Client: An exposed valine sits at the end of a helix on my target, a BON domain-containing protein from the Rhizobium/Agrobacterium group.

The target sequence is MVFKPARNHGEAPQVTKENPPMEQLEETVAAKLAVSEGLDASAINVTSLGEELCLTGTVNSEEEVDRAVDVALSVPGVAKVSVDLGIVRRSLH

My starting binder is PESPEEFVAEVIILALQGNEKEAREKLEEAAENPEFAEKVLKLMETVYESLSKAANDEKSPDGKVKEKAENLLEIFENILEERAKS

A model of the two together, with the target as the first chain:
Amino acid sequence: MVFKPARNHGEAPQVTKENPPMEQLEETVAAKLAVSEGLDASAINVTSLGEELCLTGTVNSEEEVDRAVDVALSVPGVAKVSVDLGIVRRSLH
Amino acid sequence: PESPEEFVAEVIILALQGNEKEAREKLEEAAENPEFAEKVLKLMETVYESLSKAANDEKSPDGKVKEKAENLLEIFENILEERAKS
């Protein structure tokens, strides 16, 4: 049975690149960030380097940084999160 | 019960994984509860609108999430219309 897929003669080539594992984690985190109340995820970029997930871009407050990290860590398969998020908020005045 | 946030994330993730059949089945299940279905629909609209304002690259994770949210919105609206057919 299994040898038929392994023959790979390509009359009906299987597109097996549905999503590499890290790309799937990136998209999963992006989806979870997008649904989070109180978090504007539109300026957050989710990328990966090796097995580390990276959040870059900007958020509106320190609270949003914490929320974005919590969401990313809640995703199964995410072991490590690097944060490089700038905060765009009102100045001292 | 599962929150609207958890539900919407799950169906978008299923669609991103190419599991559109399963995503549709979950949307049909949600349609059985009108109050929950309204919350899900509203949240999906909010997700799509929020990501649309950022003009994201279609290949980025946010761009892909936006695309799936739009497609799932169309599917869910059709499901709800079919159930309310009179």

Consultant: That valine is target V35. Its helix also presents A30, A31 and A34, with acidic E23, E26 and E27 further back, and leads into a loop carrying E37, D40, A41 and S42. Every structure and binding outcome here is computed, and nothing is measured. Each mutant of the binder is compared with the baseline, the best design so far.

Client: In binder helix 4, D62 only grazes target A30, A41, S42 and I44. What does D62T do?

Consultant: It gives a predicted gain and becomes the baseline. Threonine hydrogen-bonds to the target's I44 backbone, and binder L51 gains contact with target A34. A neutral side chain probably suits this largely nonpolar spot better than a carboxylate.

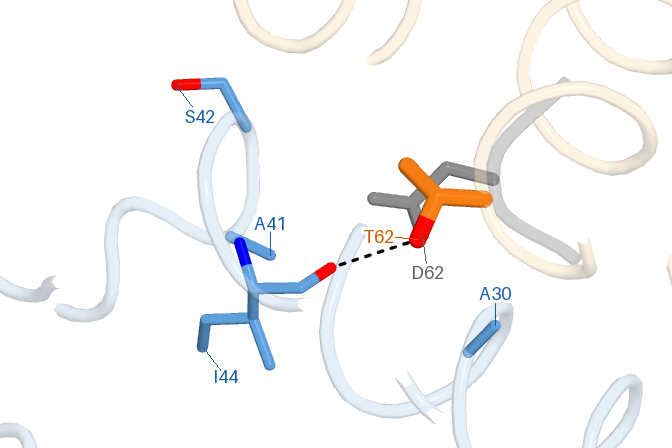
D62T beside target A30, A41, S42 and I44, with the old side chain gray, the new one orange and target residues blue. Only one of the repeated predictions is pictured each time, with dashes for its possible hydrogen bonds; the discussion ignores those that don't recur across predictions.

Client: What about I13P, E28K, N56T and T62A together? I13 rests on target T28 and A31, binder E28 has no steady partner, N56 brushes target S42, and T62 makes that hydrogen bond.

Consultant: The calculation strongly disfavors them, and no reliable pose emerges. Proline could disrupt helix 1, and alanine cannot make threonine's hydrogen bond, but neither is isolated here.

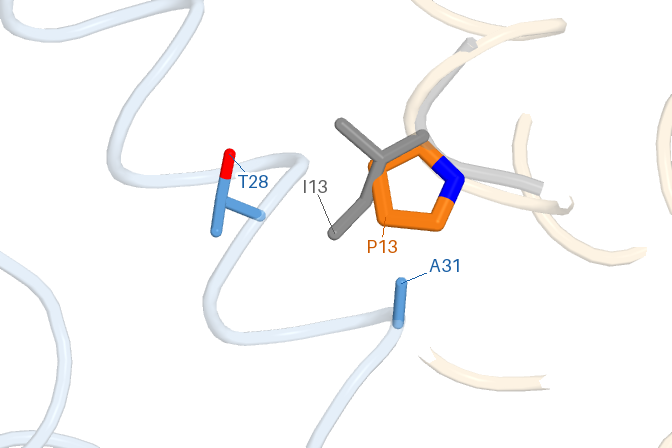
I13P laid onto the earlier design's pose, near target T28 and A31.

Client: P61, in helix 4, lies against target E26, E27 and V46. And P61Y?

Consultant: The modelled interface deteriorates sharply. Tyrosine hydrogen-bonds to E26 and still meets E27, but leaves V46. Binder L51 and K64 also lose their packing against target A34 and E27, respectively. The bulky ring may disturb the wider fit.

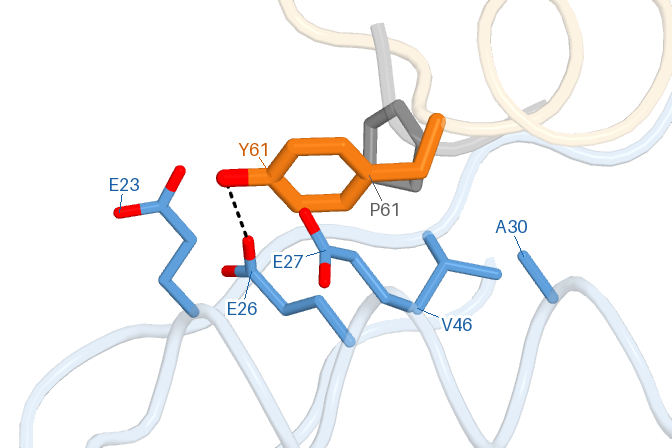
P61Y with target E23, E26, E27, A30 and V46.

Client: Take L16H, S50N, L51W and T62I. On the target, L16 contacts E27, S50 skims D40 and S42, L51 covers A34, and T62 bonds to I44.

Consultant: That is a large predicted loss. Histidine adds a hydrogen bond to E27 and tryptophan stays on A34, but N50 and I62 have no steady partners. Binder I13, K64 and V65 each shed a contact, suggesting a shifted fit that cannot be pinned on one substitution.

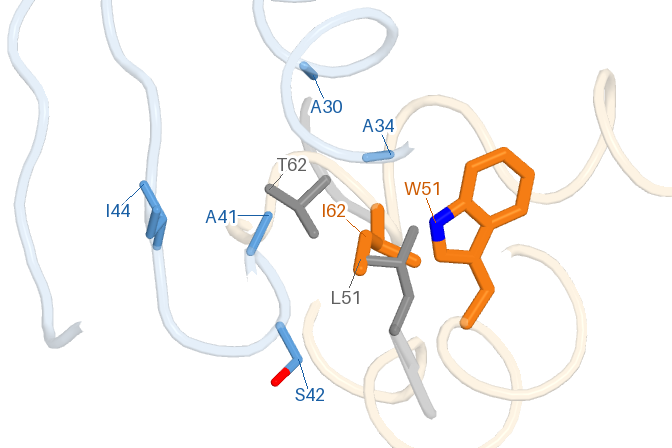
L51W and T62I with target A30, A34, A41, S42 and I44.

Client: Q17, in helix 1, has no lasting target contact. How does Q17N fare?

Consultant: The prediction hardly moves, so the baseline stays. Asparagine only brushes target Q24, consistent with a peripheral position.

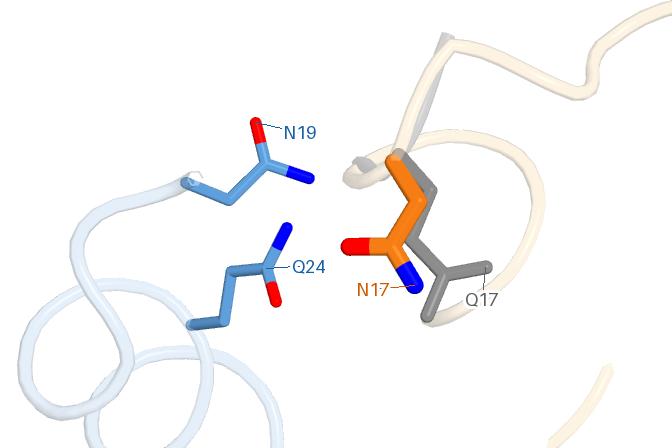
Q17N near target N19 and Q24.

Client: Binder E5 leans on target V35 and sits near the like charge of target E37. What about E5I?

Consultant: The calculation is essentially indifferent, and E5 stays. Isoleucine keeps the V35 contact and removes the charge, so that repulsion seems to cost little.

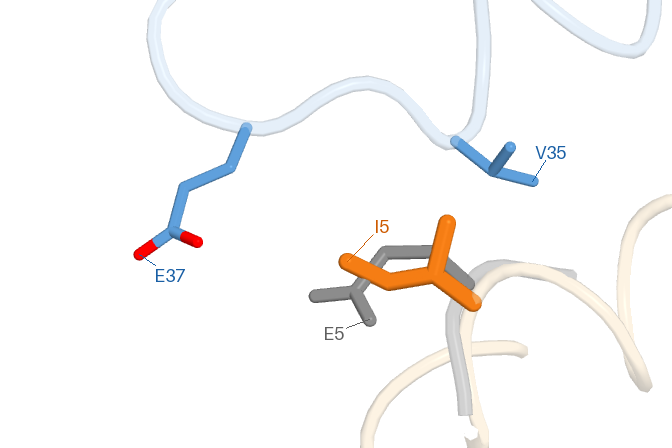
E5I beside target V35 and E37.

Client: Suppose E5F comes with L43F, S50V and A54V. Besides E5's contacts, L43 grazes target V35, S50 skims target D40 and S42, and A54 rests on S42.

Consultant: This mutant is heavily disfavored by the calculation and has no dependable pose. Two aromatic rings might crowd V35, but there are no contacts to confirm that.

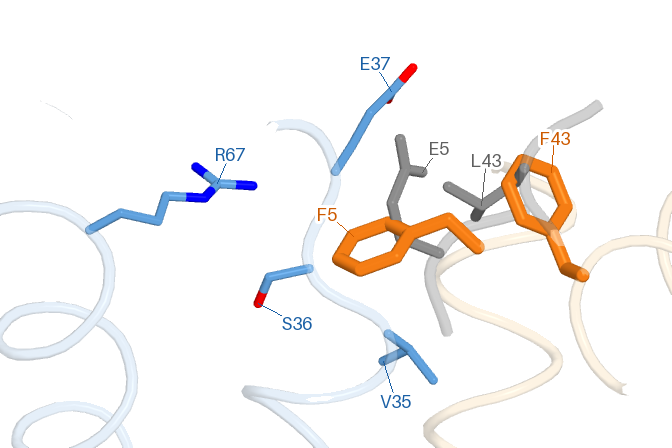
E5F and L43F with target V35, S36, E37 and R67.

Client: And I13F alone, where isoleucine meets target T28 and A31?

Consultant: The predicted loss is large, with no trustworthy placement of the binder. This time one substitution is responsible. The ring may be too big for the space between the helices.

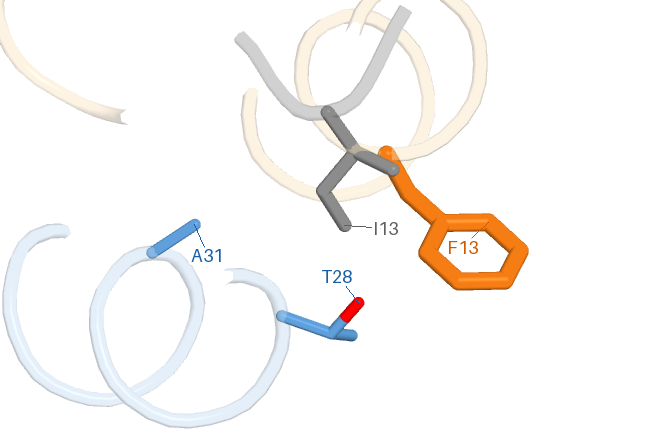
I13F near target T28 and A31.

Client: Consider Q17N, S50Q, K53R and T62M. Q17 is free and S50 skims the target loop, while K53 forms a salt bridge with target D40 and T62 bonds to target I44.

Consultant: The modelled interface improves, and all four enter the baseline. Methionine nestles against target A30, L33 and A41. N17 and Q50 make only glancing contacts, R53 has no steady partner, and binder L51 slips off target A34. Filling that nonpolar pocket plausibly outweighs the lost polar bonds, though T62M is not isolated.

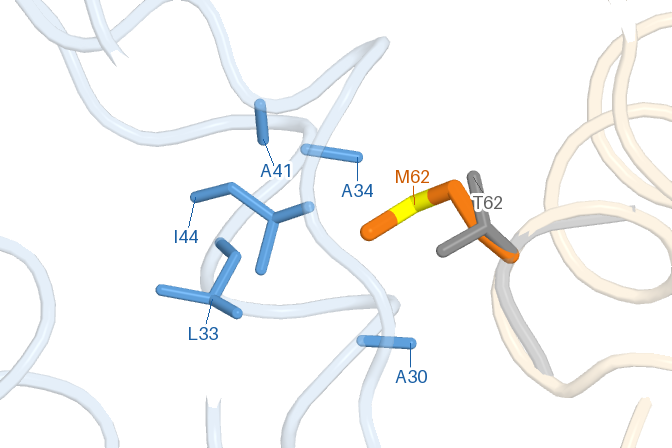
T62M with target A30, L33, A34, A41 and I44.

Client: What of I13N, L43Y, A54Y and M62I? On the target, I13 now contacts T28, A31 and K32, L43 grazes V35, A54 meets S42, and M62 occupies the pocket.

Consultant: They bring a steep predicted loss. N13 hydrogen-bonds to target T28 and Y43 to the V35 backbone, Y54 reaches target R90, and binder L51 and R53 regain partners. But I62 keeps only A30, I13's packing is gone, and binder P61 leaves target E27. The additions apparently cannot replace the lost packing.

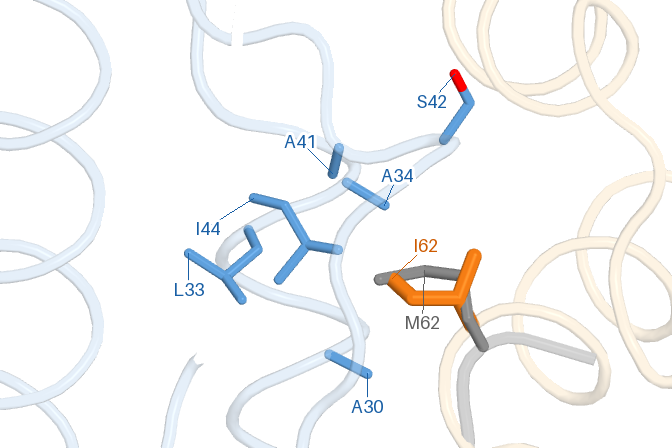
M62I with target A30, L33, A34, A41, S42 and I44.

Client: Binder T46, in helix 3, has no steady target partner. Does T46R matter?

Consultant: There is no appreciable predicted change, and it is not kept. Arginine merely brushes target E37, and a nearby opposite charge without a salt bridge probably offers little.

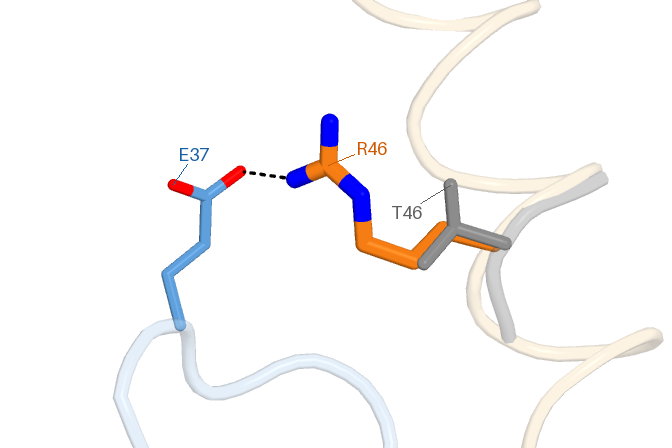
T46R near target E37.

Client: How about E5R, A9L, A37G and L43K? E5 sits near target E37, A9 contacts target V35, binder A37 has no steady target contact, and L43 grazes V35.

Consultant: The calculation favors this mutant, which becomes the baseline. R5 lies against V35, and L9 spans target A31, K32 and V35. K43 contacts V35, hydrogen-bonds to its backbone and forms a salt bridge with E37, while G37 stays off the interface. Binder Q50 now bonds to the target backbone at A34 and A41 and rests on D40, although binder V8, I12 and I13 lose some packing. Enclosing the valine while pairing with the acid beside it probably helps, but the credit is shared.

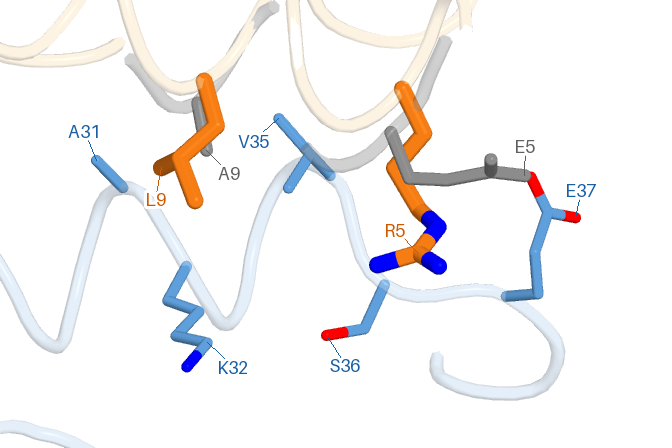
A9L and E5R with target A31, K32, V35, S36 and E37.

Client: Now I13M, K43R, A54K and V65I. On the target, I13 only skims T28 and A31, K43 holds V35 and E37, A54 meets S42, and V65 covers A30 and A31.

Consultant: The modelled interface deteriorates. M13 contacts T28, K54 adds target A43, I65 keeps valine's partners, and R43 keeps the polar bonds without the V35 packing. Binder A55 gains a backbone bond to S42, but binder Q50 and N56 lose their hydrogen bonds to the target backbone, which may explain the decline.

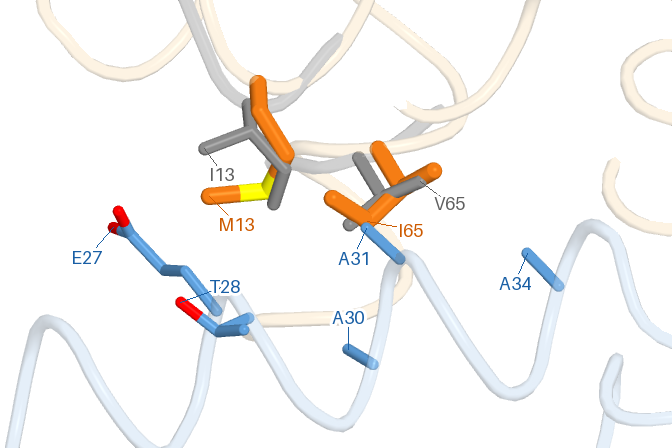
V65I and I13M with target E27, T28, A30, A31 and A34.

Client: What happens with M62G alone, given methionine's contacts with target A30, L33 and A41?

Consultant: A large predicted loss follows. Glycine hardly reaches A30, and binder Q50, N56 and K64 lose their links to target D40, S42 and E23, respectively. This isolates methionine's importance. An empty pocket, perhaps with a floppier helix, seems to loosen the surrounding interface.

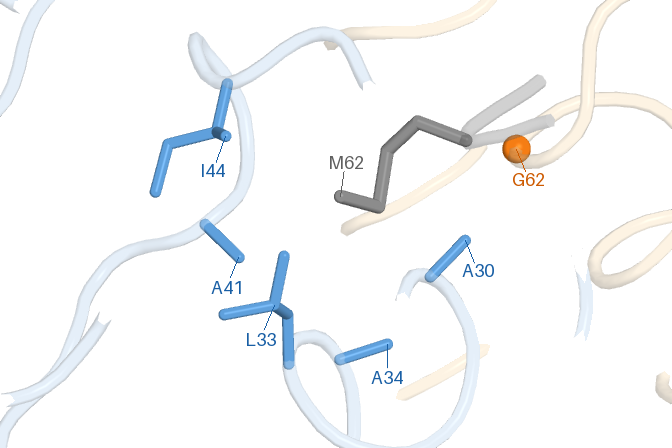
M62G with target A30, L33, A34, A41 and I44.

Client: And M62F with E10N, I13L and E22N? M62 fills the pocket, I13 skims target T28 and A31, and binder E10 and E22 have no steady target contacts.

Consultant: The combination is disfavored by the calculation. Phenylalanine keeps methionine's partners and adds target V46, L13 contacts T28, and both asparagines stay free. However, binder Q50 leaves target D40, and N56 loses its bond to target S42. The rigid ring may nudge that loop away, though the other substitutions could contribute.

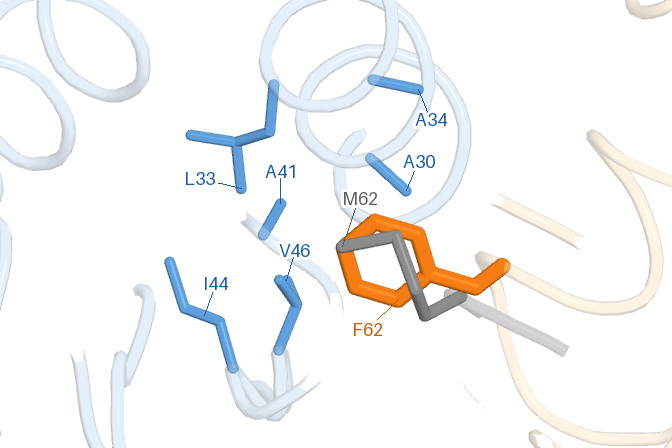
M62F with target A30, L33, A34, A41, I44 and V46.

Client: What about L9I, I12L, N17L and K64R? On the target, L9 spans A31, K32 and V35, I12 grazes A31 and V35, N17 brushes Q24, and K64 pairs with E23 and E27.

Consultant: The result is a predicted loss. L17 settles against Q24 and L12 remains marginal, but I9 misses A31 and R64 bridges only to E27. Binder Q50 trades its bonds to target A34 and A41 for one to L39. Similar chemistry in a different shape seems to fit less well, with no single cause established.

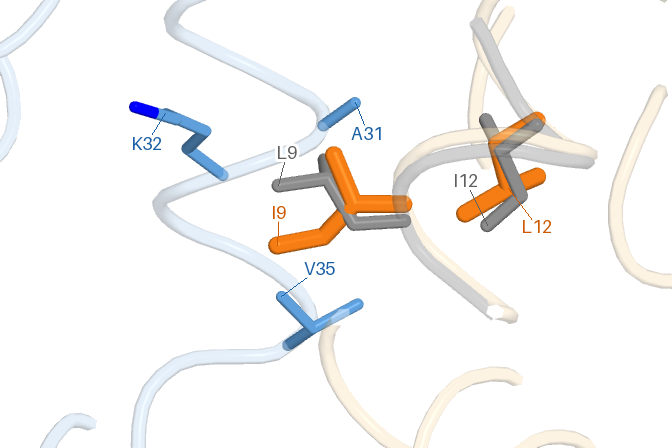
L9I and I12L with target A31, K32 and V35.

Client: A54 sits in a binder loop against target S42. What does A54G do?

Consultant: The prediction stays about level, so alanine remains. Glycine only grazes S42, suggesting the methyl group adds little.

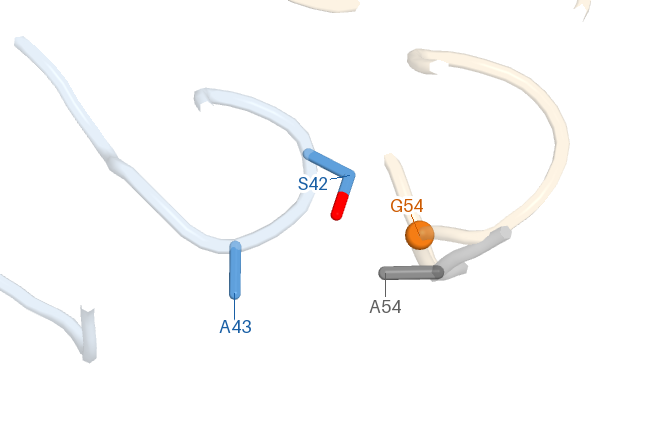
A54G near target S42 and A43.

Client: Which design comes out best overall?

Consultant: The one carrying E5R, A9L, Q17N, A37G, L43K, S50Q, K53R and, by way of threonine, D62M. It is strongly favored over the start, and its predicted interface is confident.

Its sequence is PESPREFVLEVIILALNGNEKEAREKLEEAAENPEFGEKVLKKMETVYEQLSRAANDEKSPMGKVKEKAENLLEIFENILEERAKS

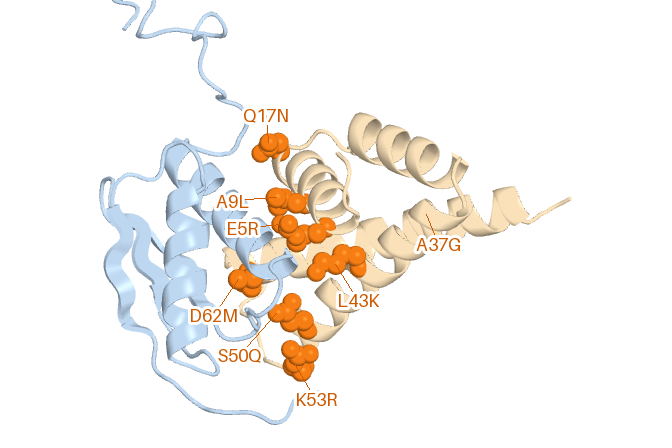
The whole final complex, with the target pale blue, the binder pale orange and side chains that differ from the start as orange spheres.

Client: So what does this target want from a binder?

Consultant: The predictions favor nonpolar cover over its helix, surrounded by polar contacts. The best-supported choices are a long, flexible methionine at binder position 62, against target A30, L33 and A41, and compact P61 beside it. Binder L9, V47, L51 and V65 provide aliphatic cover from target A30 to V35, with binder R5 also on the valine.

Around the edge, the best model pairs binder K43 with target E37, R53 with D40, and K64 with E23 and E27. The amides of binder Q50 and N56 hydrogen-bond to the target backbone. These roles lack single-substitution tests, so they are less certain.

The calculations argue against emptying the pocket at 62, or placing tyrosine at 61 or phenylalanine at 13. Every mutant replacing I13 is disfavored, though mostly alongside other substitutions. An added contact is a poor guide when it comes at the expense of the pocket or the backbone hydrogen bonds.